The target is a RimI-like enzyme from Paenibacillaceae, a relative of the acetylase that modifies ribosomal protein S18. The site is a broad surface of helices, strands and loops, where hydrophobic patches lie beside acidic side chains.

The target sequence: MIIPLSLEDTGVVEQIWSLQHTAYRLEALAVGLTEYPPLPETFDSIRNSDELFYGQLSDDGELIGAIATVTEPVNGELEITRLMVHSDHLRQGIGTALVQYVLDSHAHITKFVVTAGISNTPAVALYKRHGFVPCEVVSYVAGTQLTLFRLNR

The starting design, a 67-residue minibinder: MKKKLKRVRVRYHFIVVPKKNPDLVVLLFSFSQVIEVPEDTDLEPEVEERDFGGHKITLISIKKELN

Modelled complex:
């Protein structure tokens, strides 16, 4: 069951932080990092976020997947800002369900965007299955390029 | 003179690239937060880079004023 998450609940913030670090460690191992630098996110940075979080809980109440979004009111575009699945729950359709939930619960949104690393093959395949396509490379500073994926419906 | 504050969304991109192929992002982690800063705060993007073995870590901070 996927539900909205309240960042006013300290336990929710702690579970988002924990899920994020578990997912990060798996991704780091998958690309061959034997040591991985600490993520610069804190409980306070999560709590102070203007992201809307949605999560899937296990039967025991553990947060096993989460998706975060920000909507730009002027142009109506929704950005998927995070997608995290617990390493013990991979290949159970949780990522697919989270993305589908966001698409289904925002019927008024016609434009969706997500940034992903092109070498993150599982994430890229997941977004492509939902109709996202790579559309541009964005550079905020010289030498660093990010790939945007868009869904227009 | 009293200090005026403005609300700013900071979007962070935490990026890992191999030094041998820096066009290839192998890890990307992004998040954001909203903070209050003095009204005269510079909103130019910030870049912090660090070596990490055969890789380079880049943290990009992109700021947007909220109204």
């Amino acid at each position: 069951m996927i539900i909205p998450l309240s960042l006013e609940d300290t336990g929710v913030v702690e579970q988002i932080w924990s899920l994020q670090h578990t997912a990060y460690r798996l991704e780091a191992l998958a690309v061959g990092l034997t040591e991985y630098p600490p993520l610069p996110e804190t409980f306070d940075s999560i709590r102070n976020s203007d992201e809307l979080f949605y999560g899937q809980l296990s039967d025991d109440g553990e947060l096993i997947g989460a998706i975060a979004t920000v909507t730009e009111p002027v142009n109506g575009e929704l950005e998927i800002t995070r997608l995290m699945v617990h390493s013990d729950h991979l290949r159970q359709g949780i990522g697919t369900a989270l993305v589908q939930y966001v698409l289904d619960s925002h019927a008024h949104i016609t434009k969706f965007v997500v940034t992903a690393g092109i070498s993150n093959t599982p994430a890229v395949a997941l977004y492509k299955r939902h109709g996202f396509v790579p559309c541009e490379v964005v550079s905020y500073v010289a030498g660093t390029q990010l790939t945007l994926f868009r869904l227009n419906r | 003179m009293k200090k005026k504050l403005k609300r700013v969304r900071v979007r962070y991109h935490f990026i890992v690239v191999p030094k041998k192929n820096p066009d290839l992002v192998v890890l990307l982690f992004s998040f954001s937060q909203v903070i209050e800063v003095p009204e005269d705060t510079d909103l130019e993007p910030e870049v912090e880079e660090r070596d990490f073995g055969g890789h380079k870590i880049t943290l990009i901070s992109i700021k947007k004023e909220l109204n």

The binder meets the target mainly through four strands. Nothing here was measured in a lab: the structures are computed, and each effect is called from a model's assessment of the interface. Every candidate is made from, and compared with, the best design so far, called the parent sequence. Its mutations carry forward only if it ranks higher.

The first candidate, V25N, is predicted to improve binding. In this binder loop, valine makes a backbone hydrogen bond to target S119. Asparagine instead rests against target T144 and Q145 and hydrogen-bonds to the Q145 backbone, while binder L27 leaves a target helix for N120 and L146. The benefit may come from this local rearrangement as much as from the amide itself. V25N joins the parent sequence.

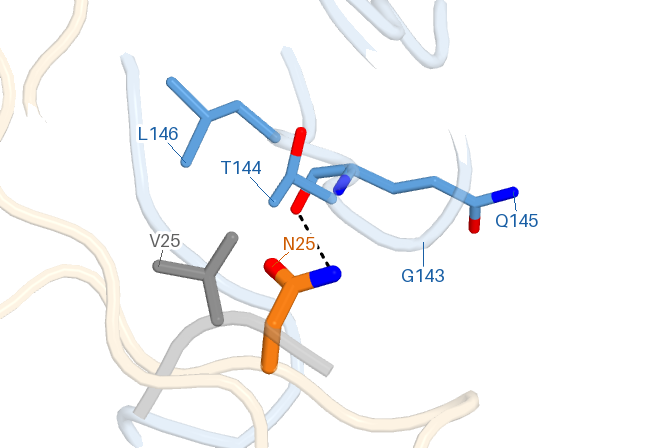
V25N beside target G143, T144, Q145 and L146, with the old side chain in gray, the new one in orange and target residues in blue. The close-ups each come from a single predicted structure, whose polar contacts are dashed; the text follows the consensus of the predictions, so the two can differ.

V17Q, in the first strand, is predicted to be neutral. Valine only grazes target G143 and T144, whereas the longer glutamine reaches the G143 backbone with a hydrogen bond. Binder N25 also reshuffles its contacts, but no net advantage emerges, and the parent keeps valine.

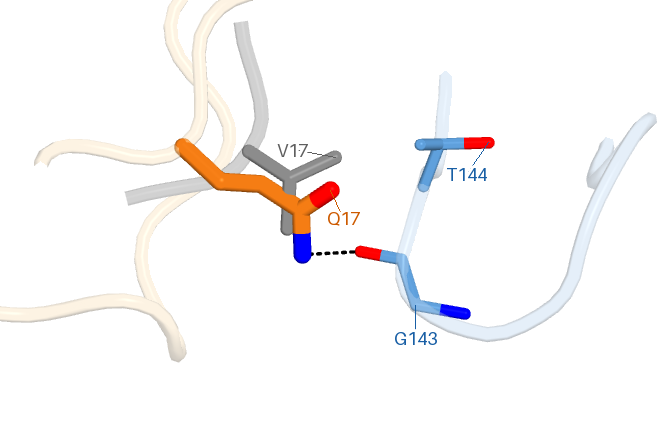
V17Q with target G143 and T144.

One position earlier, V16A ranks higher. Valine has only a glancing contact with target L33, and alanine sits just as lightly against V31 and L33. The contacts do not explain the gain, though a smaller side chain may ease crowding. Alanine is carried forward.

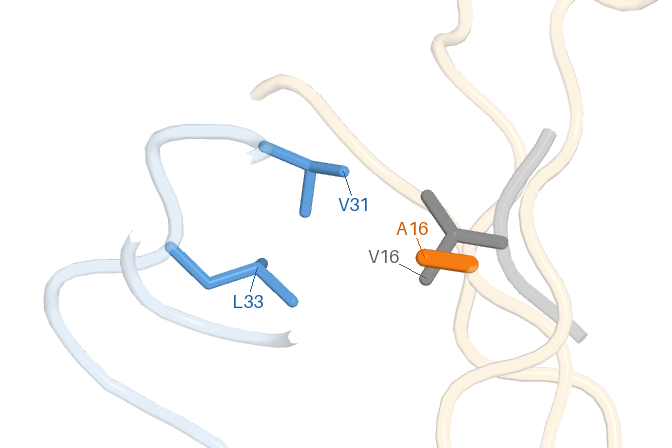
V16A near target V31 and L33.

Together, V26N and V47T underperform in silico. In the second strand, residue 26 stays on target V31 and trades its contact with S119 for a hydrogen bond to E27. In the third, threonine touches target V141 just as valine does. Both mutations put polar groups against hydrophobic partners, and binder L27 loses its backbone hydrogen bond to target N120, but neither mutation can be blamed alone.

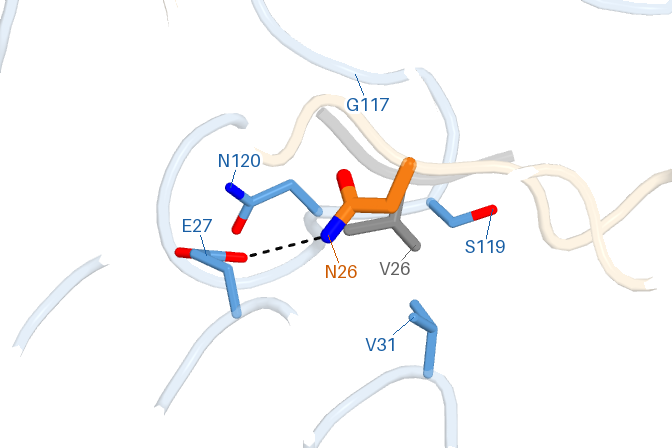
V26N among target E27, V31, S119 and N120.

F52K ranks about level with the parent sequence. The third-strand phenylalanine lies across target E35, Y36 and P37, while lysine hardly engages that loop and forms no salt bridge with E35. The ring's packing appears dispensable here, although the parent retains it.

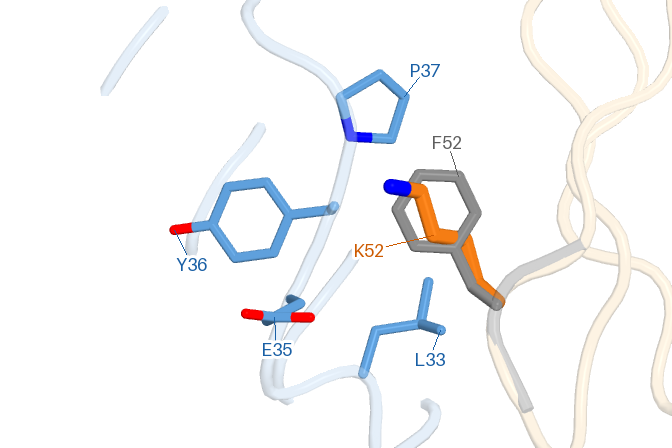
F52K beside target L33, E35, Y36 and P37.

The next candidate combines L28F with F52M and is predicted to impair binding. Second-strand residue 28 leaves target Y24 and E27 for G117, N120 and L146, and methionine at 52 holds on to target E35 alone. The whole binder shifts, and its N25 loses the hydrogen bond to target Q145. A ring may be too bulky for the leucine's place, though the pairing leaves that unproven.

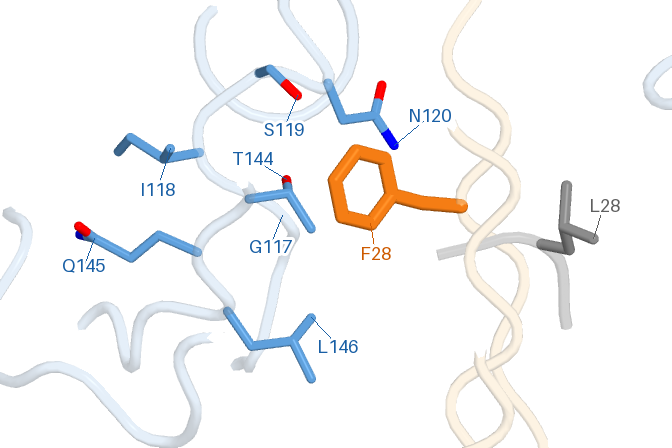
L28F with target G117, N120, L146 and their neighbors.

R9Y ranks lower. From the first strand, arginine forms salt bridges with target D50 and E72, which tyrosine exchanges for packing against V70. A neutral ring is probably a poor substitute for a positive charge between these acids.

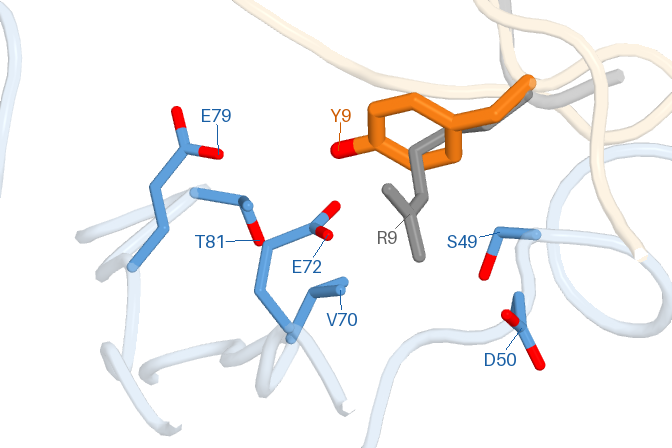
R9Y near target D50, V70 and E72.

In the fourth strand, H55M leaves the ranking essentially unchanged. Histidine touches target L33, and methionine touches both L33 and V31. A flexible hydrophobic side chain is a reasonable match for these partners, yet the added contact brings no clear benefit, so histidine stays.

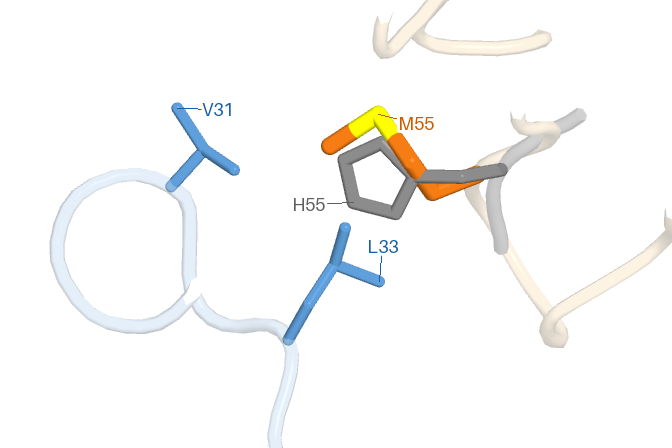
H55M beside target V31 and L33.

F29P is predicted to be deleterious. Phenylalanine in the second strand contacts target Q20, Y24 and L39, whereas proline meets Y24 and E27. Proline lacks a backbone NH and tends to distort strands, which may be why nearby binder L27 loses its hydrogen bond to target N120.

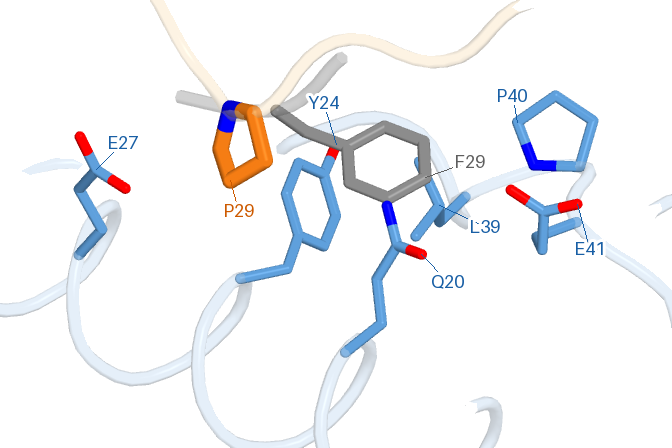
F29P among target Q20, Y24, E27 and L39.

The loop mutation P22Y also underperforms in silico. Tyrosine settles against target G143, which proline merely brushes, but binder R9 loses its salt bridge to target E72 and binder V26 comes away from target S119. The rigid proline may help shape the loop in a way that matters more than the extra packing.

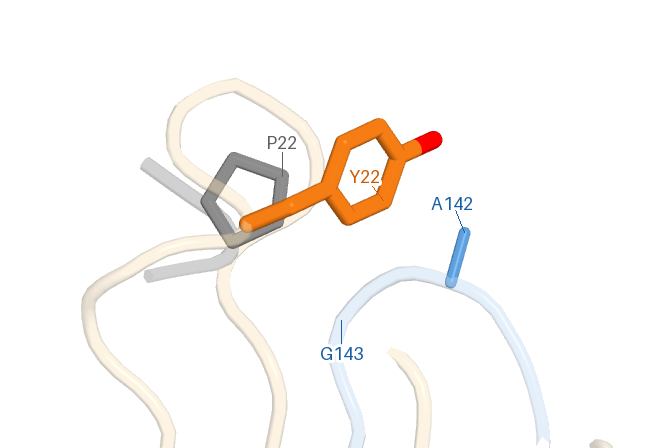
P22Y next to target A142 and G143.

A candidate carrying I15R and F52E ranks far lower. First-strand isoleucine lies against target T144 and L146; arginine hydrogen-bonds to T144 and the A142 backbone but gives up L146. Glutamate at 52 loses the ring's contacts with target Y36 and P37 and brings a negative charge close to E35. The binder shifts position, shedding polar contacts elsewhere. Lost hydrophobic packing and charge repulsion are both plausible causes, and this candidate cannot separate them.

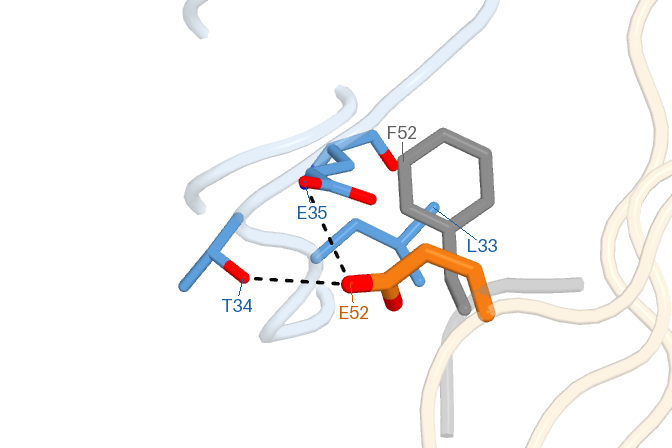
F52E near target L33, T34 and E35, with the old binder laid onto the new pose.

K64R is predicted to be neutral. The fourth-strand lysine forms a salt bridge with target E72, while arginine finds no lasting partner on the target. That suggests this particular bridge contributes little.

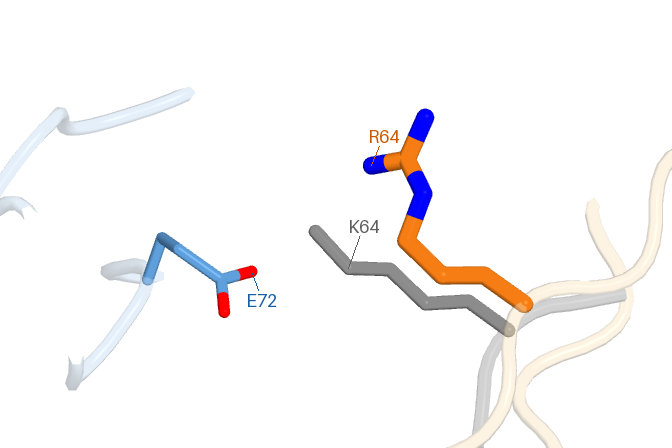
K64R with target E72.

F29A outperforms the parent sequence in silico. Alanine scarcely reaches target Q20, Y24 and L39, where the ring was packed, but new contacts appear along the first strand: binder H13, F14 and P18 meet target T115, P38 and V31, respectively. Removing bulk may let the sheet settle more closely, and alanine, unlike proline, preserves an ordinary backbone. The mutation is kept.

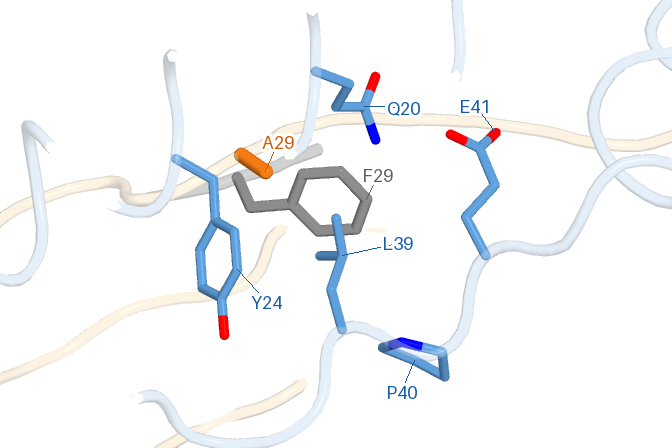
F29A among target Q20, Y24, L39, P40 and E41.

The pair R9K and V34L is predicted to impair binding. Lysine keeps the salt bridge to target D50 but lacks arginine's contacts with E72 and V70. In the second strand, leucine still touches target D50 but loses valine's backbone-to-backbone hydrogen bond with N48. The first-strand contacts that came with F29A also disappear. Both mutations look conservative, yet either could account for the drop.

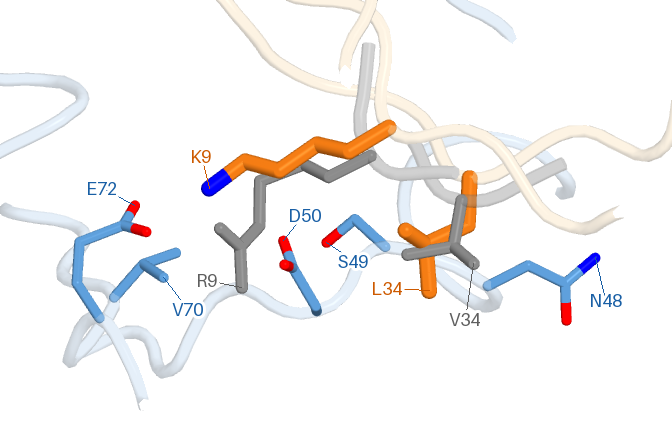
R9K and V34L with target N48, D50, V70 and E72.

L24Q makes no appreciable difference to the ranking. This loop leucine skims target V31 and S119, and glutamine skims only S119. With so little packing at stake, the position seems to tolerate a polar side chain.

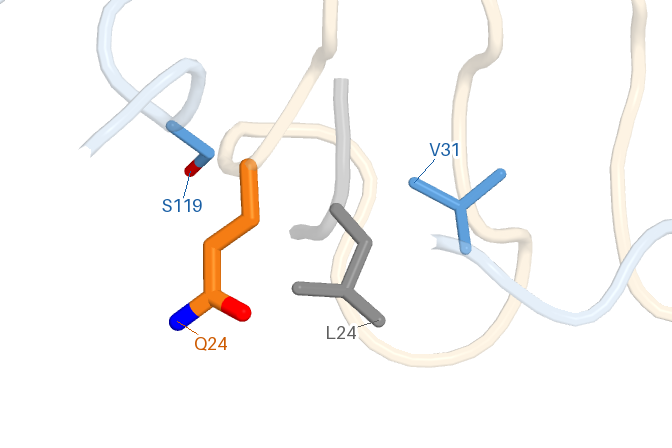
L24Q near target V31 and S119.

At the same position, L24M is likewise predicted to be neutral. Methionine reproduces leucine's faint contacts with target V31 and S119, and the contacts lost elsewhere carry no evident cost. Leucine remains in the parent.

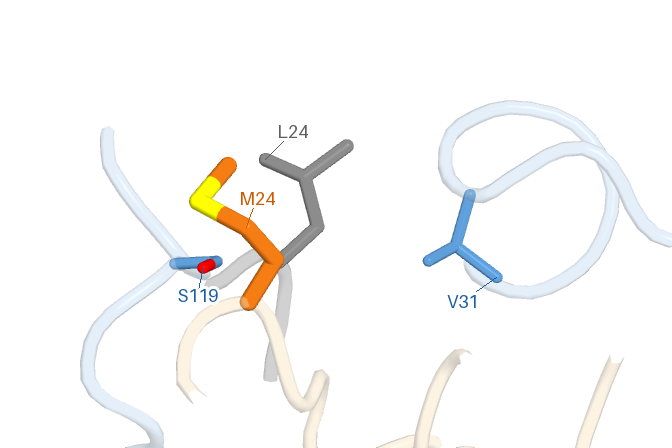
L24M near target V31 and S119.

With G53W, the design ranks lower. The loop glycine lies at the edge of contact with target L33, while tryptophan leans on E35. Binder F14 and P18 meanwhile let go of target P38 and V31. Glycine can adopt backbone angles that other residues resist, so tryptophan may strain the turn.

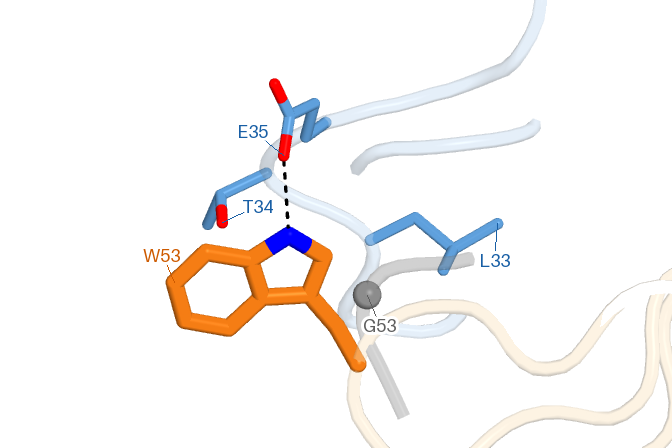
G53W beside target L33, T34 and E35.

Combining V17Q with N25V, which restores the starting residue at 25, is predicted to be beneficial. Where valine 17 was only marginally in contact, glutamine hydrogen-bonds to target T144 and the G143 backbone and also packs against T144. Residue 25 gives up its backbone hydrogen bonds with target S119 and sits loosely between two target loops. V17Q alone was neutral in an earlier parent, and asparagine previously outranked valine at 25, so these positions probably depend on each other or on the intervening alanine mutations. Both changes enter the parent sequence.

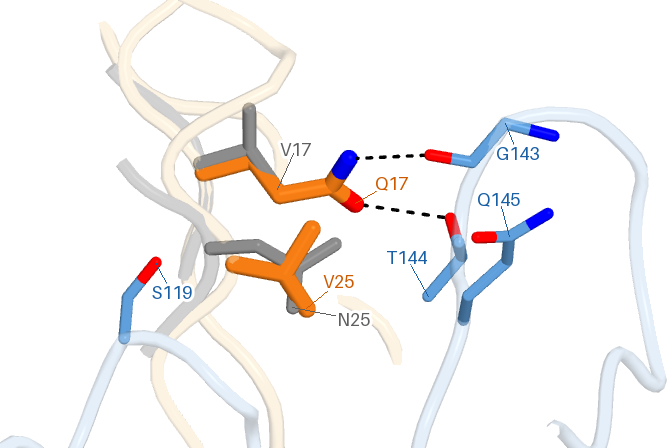
N25V and V17Q with target S119, G143, T144 and Q145.

Q17T underperforms in silico. Threonine makes no consistent contact with the target, forfeiting glutamine's hydrogen bonds to G143 and T144. It is polar but apparently too short, which suggests that reach matters in this background.

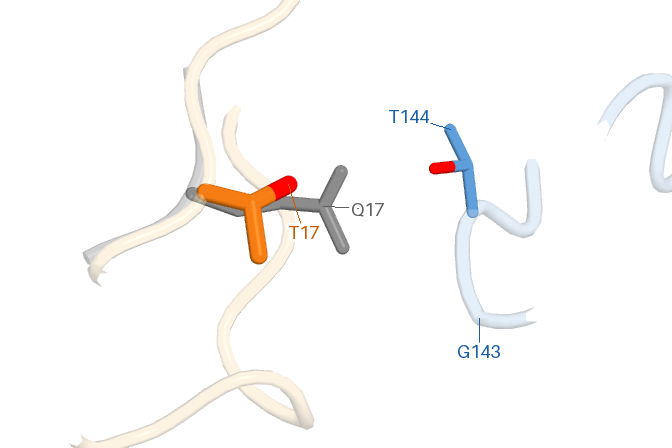
Q17T with target G143 and T144.

The best design overall is therefore the candidate that combined V17Q and N25V. It differs from the start by V16A, V17Q and F29A, ranks far higher, and has a confidently predicted interface.

Its sequence: MKKKLKRVRVRYHFIAQPKKNPDLVVLLASFSQVIEVPEDTDLEPEVEERDFGGHKITLISIKKELN

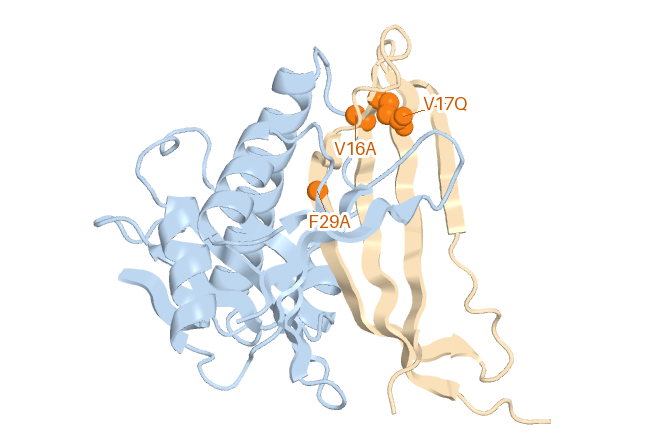
The final complex, with the target in pale blue, the binder in pale orange and the side chains that differ from the start as orange spheres.

For this target, the predictions favor a sheet that combines positive charge with hydrophobic packing. Binder R9 and R11 pair with target D50 and E79, and arginine is the preferred residue among those tried at 9. Binder F14 and F31 cover the target loop from P37 to E41, H13 and I15 meet target L146, and V26 and L28 rest on the target helix bearing Y24 and V31. Backbone hydrogen bonds from binder L27 and V34 reach target N120 and N48. Aliphatic side chains look safest at binder positions 15, 26, 28 and 34, although each was changed only in a pair.

The predictions also favor small alanines at binder positions 16 and 29 and, alongside valine at 25, a glutamine at 17 long enough to reach target G143 and T144. Binder positions 24, 55 and 64 tolerate the substitutions tried, and 52 accepts lysine. They argue against proline in the second strand at 29, large aromatics in place of the loop residues P22 and G53, and, more tentatively, a negative charge facing target E35.